Mutation trials on a minibinder against a Nitrospirillum Tsi6 domain-containing protein

The binder covered a mostly helical surface of the Tsi6 domain-containing protein from Nitrospirillum, where small nonpolar residues lay among polar and charged side chains. All structures and binding effects described here were computed, and none was measured.

Target sequence: MSDDDDVHEGVIVPDLIRDALARCRRLREQWPDIATFASVHRQLDYLLKVATDPVADRSRLTDIVIGVQAAREVETIDPDLADLLHTINAWANAWAERLATLK

Starting binder, 82 residues: MERRRRRERLRQSFLNNIYRYLRGQGEEGVEYLLEEFGSIDVSLEDDEFAESTYELLSEYFDDEIKEFLYRYVRRQLRFLRR

A model of the two together, with the target as the first chain:
Amino acid sequence: MSDDDDVHEGVIVPDLIRDALARCRRLREQWPDIATFASVHRQLDYLLKVATDPVADRSRLTDIVIGVQAAREVETIDPDLADLLHTINAWANAWAERLATLK
Amino acid sequence: MERRRRRERLRQSFLNNIYRYLRGQGEEGVEYLLEEFGSIDVSLEDDEFAESTYELLSEYFDDEIKEFLYRYVRRQLRFLRR
Repeated sequence: MSDDDDVHEGVIVPDLIRDALARCRRLREQWPDIATFASVHRQLDYLLKVATDPVADRSRLTDIVIGVQAAREVETIDPDLADLLHTINAWANAWAERLATLK
Repeated sequence: MERRRRRERLRQSFLNNIYRYLRGQGEEGVEYLLEEFGSIDVSLEDDEFAESTYELLSEYFDDEIKEFLYRYVRRQLRFLRR
């Protein structure tokens, strides 16, 4: 991909989301009382459906906040998960923008 | 200038992500903050956009909150540069 592109939308694959889900499940086992990790898990479940199901409801892509949650509560505990969450949030924003321009 | 408009819309989405996060946390006055986000110039260079966002957040939030929101914005801007 060209170095002049500021955003590359085709990078997110379902495997990145599955990796984030696996890490998130471990965090939920270790800290079941932290609501943020449950929230991140639900958002990742939604995003996996968007990435793998051609008829998935895409209207909630603009509701994704996992990158903000990563910055606040994840990067000090699991920085690799935080990196994944930022990447996936960027993908969700890029996809939502593309859908808005196709109308 | 399709690339410029896309970049500007994505910057708006970063601000929307912040708004939605804060609303979900139950923060009071977030609707007022959303209105003020509309005054940030999304056409600024990355550093200026990030600093404008930080200055606005500094009017509403203490260091803990504004610092992680700033980290989120800087991190997302890096993806736009790629």

On binder helix 1, R6 and R9 formed salt bridges with target E97, while L10 and S13 rested against target N93. Binder N16 and N17 made hydrogen bonds, R20 paired with target D63, and Y21 lay over target V65, V68 and Q69. On binder helix 4, F68 and Y72 met the patch around target V68, R71 and R75 paired with target E75 and D83, and Q76 and F79 reached target H86 and A90.

Trial 1. Under F14I and R75N, predicted binding was essentially unaffected. Binder N75 still leaned on target H86 but lacked the arginine's salt bridge to D83, which suggested that the bridge was dispensable. On binder helix 1, position 14 lost a marginal contact with target N93. The starting design remained the running best.

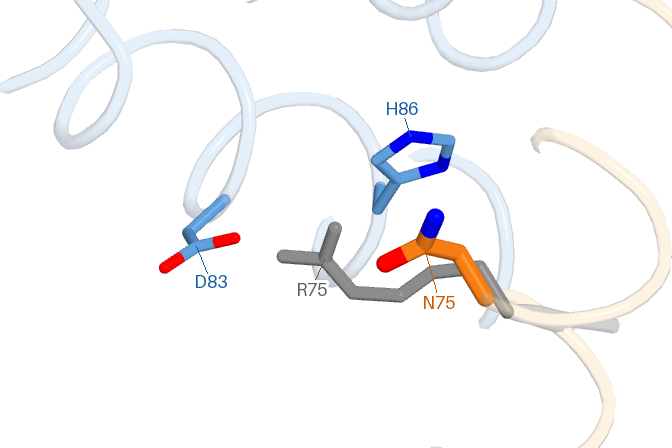
Binder R75N near target D83 and H86, with the old side chain in gray, the new one in orange and target residues in blue. The close-ups each come from a single predicted structure, whose polar contacts are dashed; some don't hold up in repeat predictions, and the text doesn't count them.

Trial 2. For the S13L and Y72F variant, predicted affinity rose. Binder L13 kept the serine's contact with target N93 and extended to E97, while binder F72 covered target G67 and V68 as tyrosine had. Leucine offers more packing surface, and removing a hydroxyl may make a ring easier to bury, but neither effect was isolated. Both mutations were carried forward.

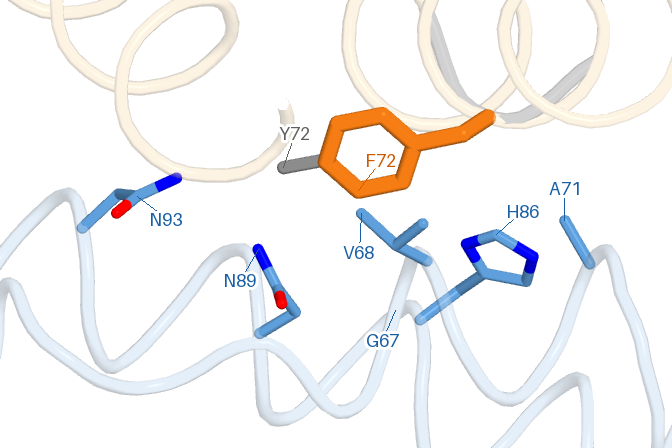
Binder Y72F among target G67, V68, A71, H86, N89 and N93.

Trial 3. With Y21W and R75D, modelled binding came out far weaker than for the running best. Binder W21 lost the tyrosine's hydrogen bond to target R72 and its contact with Q69. Binder D75 gave up salt bridges to target E75 and D83 and only grazed H86. An acid near those acidic residues was plausibly repelled, although the tryptophan may have shared the cost.

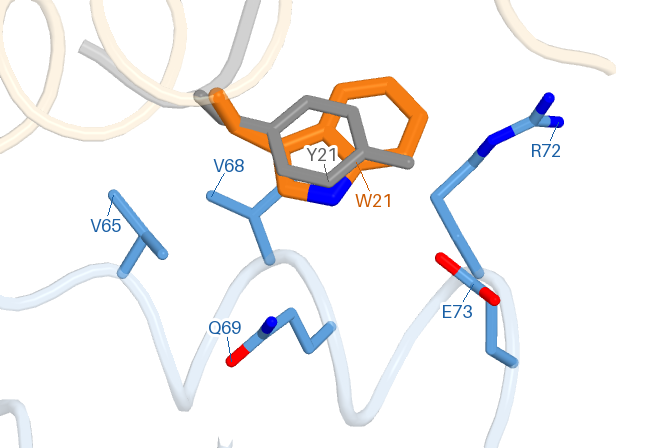
Binder Y21W beside target V65, V68, Q69, R72 and E73.

Trial 4. For R20N and F79P, the predicted outcome was little change in affinity. Binder N20 traded the salt bridge with target D63 for a hydrogen bond to the T62 backbone. Binder P79 let go of target H86, T87 and A90, but binder L80 now met A90, perhaps compensating. Neither mutation was kept.

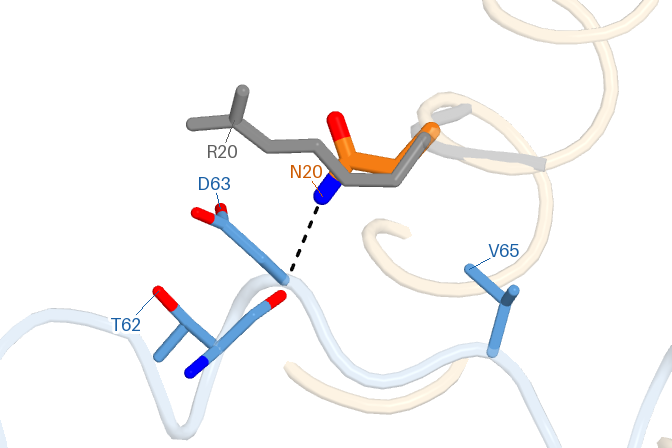
Binder R20N beside target T62, D63 and V65.

Trial 5. L13F with F72Y gave a predicted regression from the running best. Binder F13 added target T62 and A96 to the leucine's contacts, and binder Y72 touched target H86 as well as G67 and V68. Wider contact thus brought no benefit. The result fitted a preference for phenylalanine at 72, leucine at 13, or both.

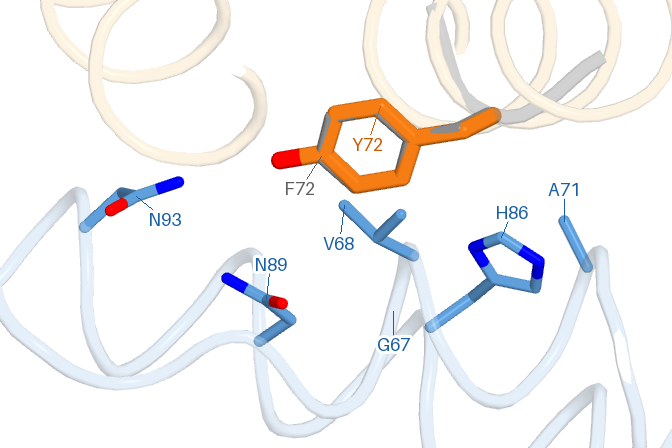
Binder F72Y among target G67, V68, A71, H86, N89 and N93.

Trial 6. Under F72M and F79L, computed binding was far worse. Binder M72 touched target V68, A71 and H86 but left G67, and binder L79 retained only target A90. Binder Q76 also lost its hydrogen bonds to the target backbone. Glycine leaves a helix backbone exposed, and a flat ring may have covered that spot better than flexible methionine.

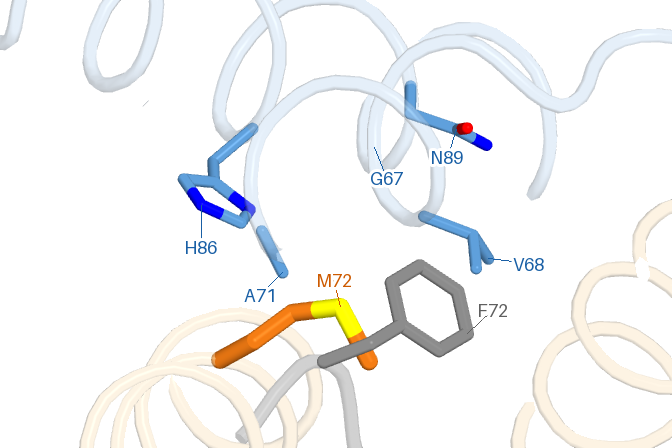
Binder F72M with target G67, V68, A71, H86 and N89.

Trial 7. For the R9I and N17P variant, predicted affinity fell sharply. The binder could not be placed reliably, so its new contacts were unknown. Isoleucine could not reproduce the salt bridge from binder R9 to target E97, nor proline the hydrogen bonds from binder N17 to target N89, N93 and the I64 backbone. Proline may also have distorted helix 1.

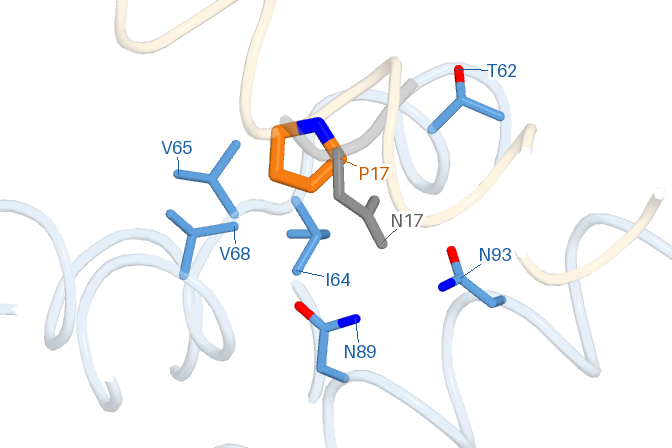
Binder N17P, overlaid on the earlier design's pose, near target I64, N89 and N93.

Trial 8. With F68Y and F72L, predicted binding came out much weaker than for the running best. Binder Y68 kept target A71 but exchanged V68 and R72 for E75. Binder L72 left target G67 and V68 for H86. Both positions had withdrawn from target V68, a likely cost in nonpolar packing.

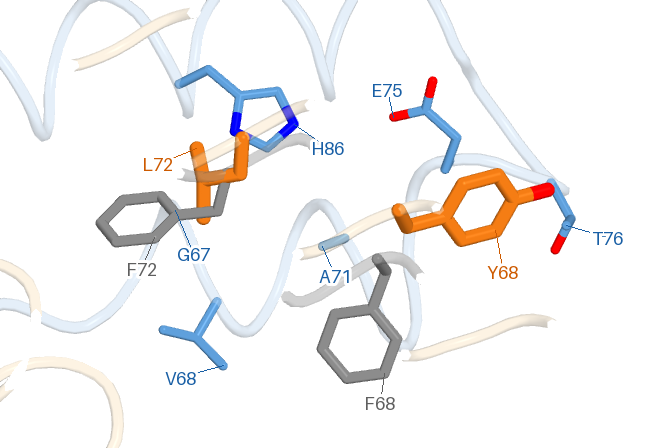
Binder F68Y and F72L near target G67, V68, A71, E75 and H86, with the old binder overlaid on the new pose.

Trial 9. For L10W and R75Q, the prediction was a loss of affinity. Binder W10 kept target E97 but touched A94 in place of N93, and binder Q75 retained target H86 without the salt bridges. Since asparagine at 75 had been tolerated in trial 1, the bulky tryptophan was the likelier cause, though it was not tested alone.

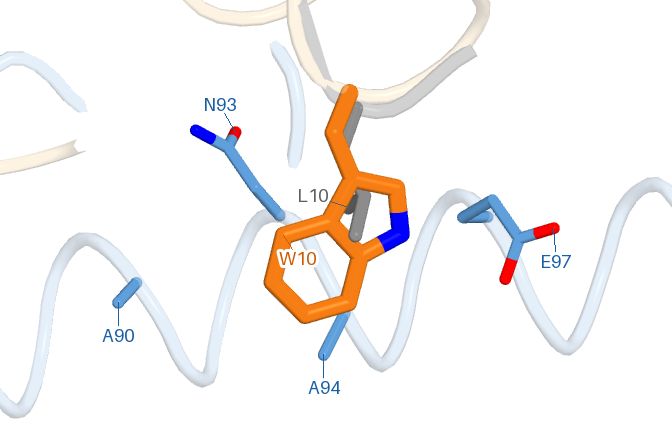
Binder L10W beside target A90, N93, A94 and E97.

Trial 10. Y21N with F79H produced a large computed regression, and no trustworthy arrangement of the complex emerged. Binder Y21 had spanned target V65, V68, Q69 and R72, and binder F79 had covered target H86, T87 and A90. Smaller, more polar side chains probably removed packing from both helices at once.

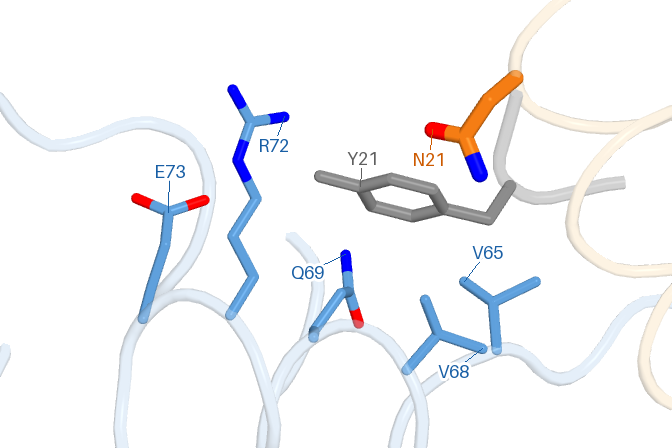
Binder Y21N, overlaid on the earlier design's pose, near target V65, V68, Q69 and R72.

Trial 11. Under F72N and Q76K, modelled binding was much worse, and the binder shifted on the target. Binder N72 left target G67 and V68 and merely brushed H86. Binder K76 found no lasting partner, whereas glutamine had hydrogen-bonded to target H86 and the A90 backbone. Helix 4 appeared to have lost both nonpolar and polar anchoring.

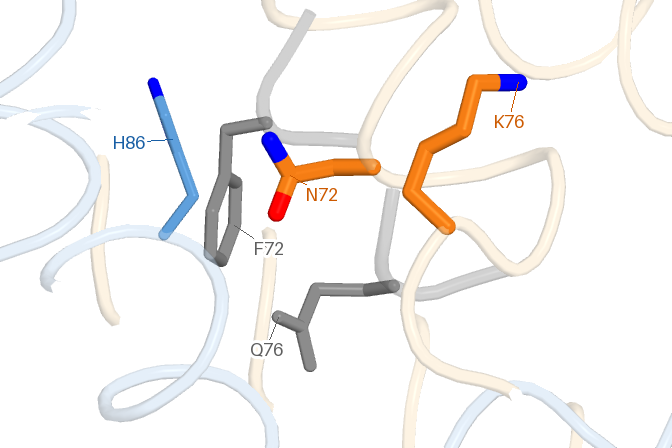
Binder Q76K and F72N near target H86, with the old binder overlaid on the new pose.

Trial 12. For the E28P and F79I variant, predicted affinity rose above that of the running best. Binder I79 held target H86 and A90 while giving up T87. Binder position 28, in a loop, had no persistent target contact before or after. The contacts did not explain the gain, although proline might have stiffened the loop. Both mutations were carried forward.

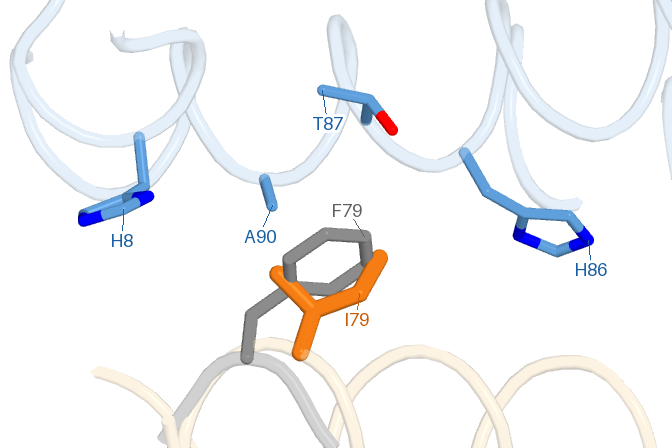
Binder F79I beside target H8, H86, T87 and A90.

Trial 13. With Q25E and F68Y, computed binding came out far weaker than for the new running best. Binder E25, on helix 1, turned a glancing contact with target R72 into a salt bridge, and binder Y68 kept the phenylalanine's contacts with target V68, A71 and R72. Nothing there accounted for the loss, though removing water from a new charge or hydroxyl can be costly.

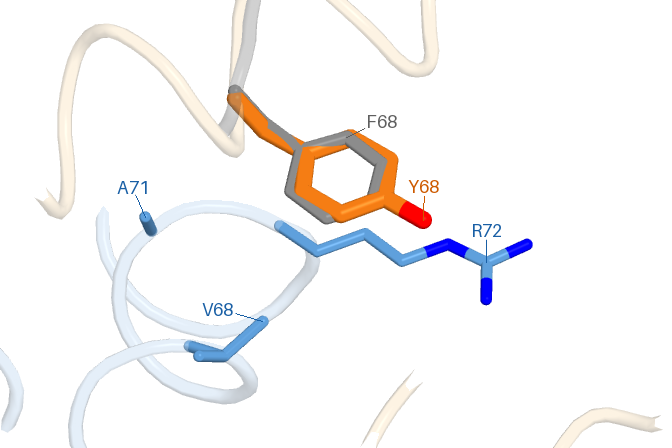
Binder F68Y against target V68, A71 and R72.

Trial 14. For R20V and T53V, the predicted outcome was roughly unchanged affinity. Binder V20 replaced the salt bridge to target D63 with packing against D63 and V65. Position 53, on binder helix 3, made no steady contact either way. As in trial 4, the charge at 20 seemed optional. The running best stood.

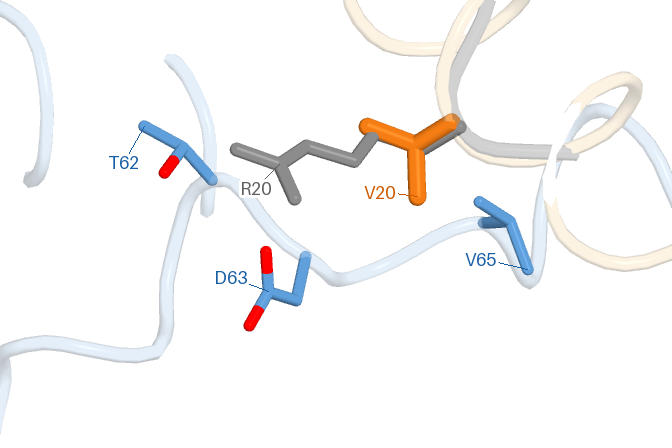
Binder R20V beside target T62, D63 and V65.

Trial 15. R6G with F72I marked a steep predicted decline from the running best. Binder G6 lost the salt bridge to target E97, and binder I72 moved from target G67 and V68 to H86. Binder Y21, R71 and Q76 also lost hydrogen bonds. The missing ring was again a plausible cause, but glycine could also have loosened helix 1.

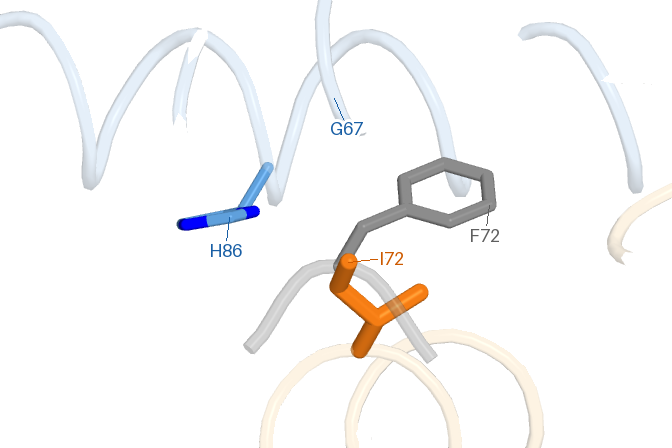
Binder F72I near target G67 and H86, with the old binder overlaid on the new pose.

Trial 16. Under F14L and F68E, predicted binding was about the same. Binder L14 only skimmed target N93, as phenylalanine had. Binder E68 gave up target V68 and A71 but formed a salt bridge with R72, which binder I65 now also touched. These gains may have offset the lost packing. Neither mutation was kept.

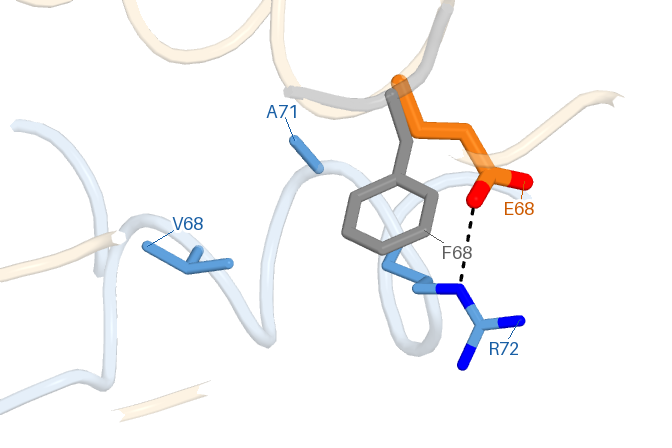
Binder F68E against target V68, A71 and R72.

Trial 17. For the Q25E and E55D variant, predicted affinity fell far below that of the running best. No dependable complex was obtained, and the old contacts explained little: binder Q25 had scarcely reached target R72, and E55, on binder helix 3, had no regular target partner. Q25E, shared with trial 13, came under suspicion but was never tested alone.

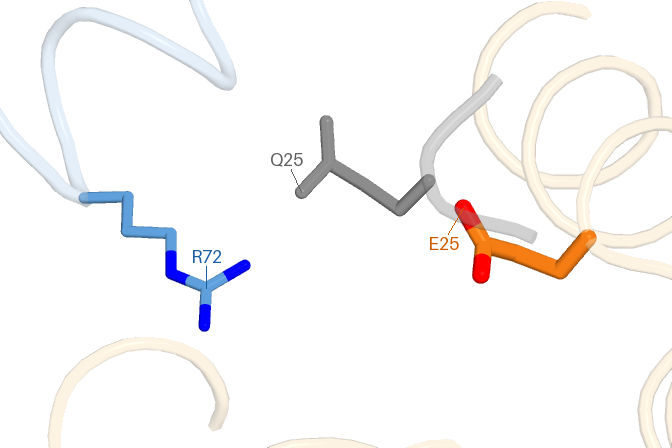
Binder Q25E, overlaid on the earlier design's pose, near target R72.

The overall best was the design from trial 12, carrying S13L, E28P, Y72F and F79I. Its predicted binding was far better than that of the start, and its interface was modelled with confidence.

Final binder: MERRRRRERLRQLFLNNIYRYLRGQGEPGVEYLLEEFGSIDVSLEDDEFAESTYELLSEYFDDEIKEFLYRFVRRQLRILRR

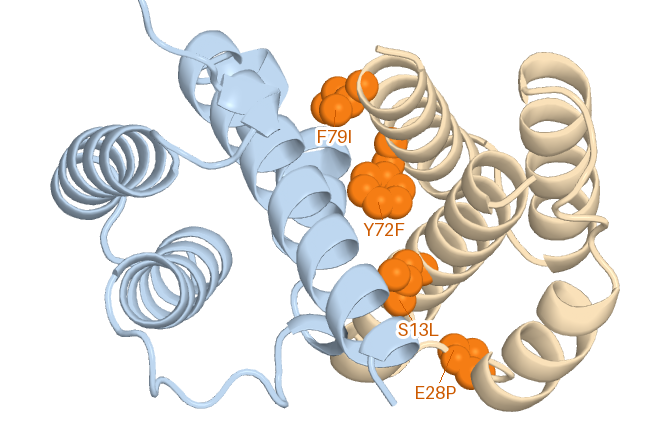
The whole final complex, with the target in pale blue, the binder in pale orange and side chains that differ from the start as orange spheres.

Taken together, the predictions favored aromatic cover around target G67 and V68. Binder position 72 did best as phenylalanine, and every variant with a nonaromatic residue there lost G67 and fared far worse. At binder position 21, tyrosine combined packing with a hydrogen bond to target R72, and variants with tryptophan or asparagine did poorly. The favored design also had leucines at 10 and 13 against target N93 and E97, arginines at 6 and 9 paired with E97, and hydrogen-bonding amides at 17 and 76. Because mutations came in pairs, these preferences remained inferences.

The predictions allowed more freedom at binder positions 14 and 20, and tolerated asparagine at 75 and glutamate at 68. Isoleucine at 79, together with proline at 28, was favored, although contact from 79 appeared dispensable. They argued against proline at binder position 17, an acid at 75 facing the target's acids, and large rings at 10 or 13. Variants with Q25E or F68Y were also disfavored, even when their modelled contacts looked sound.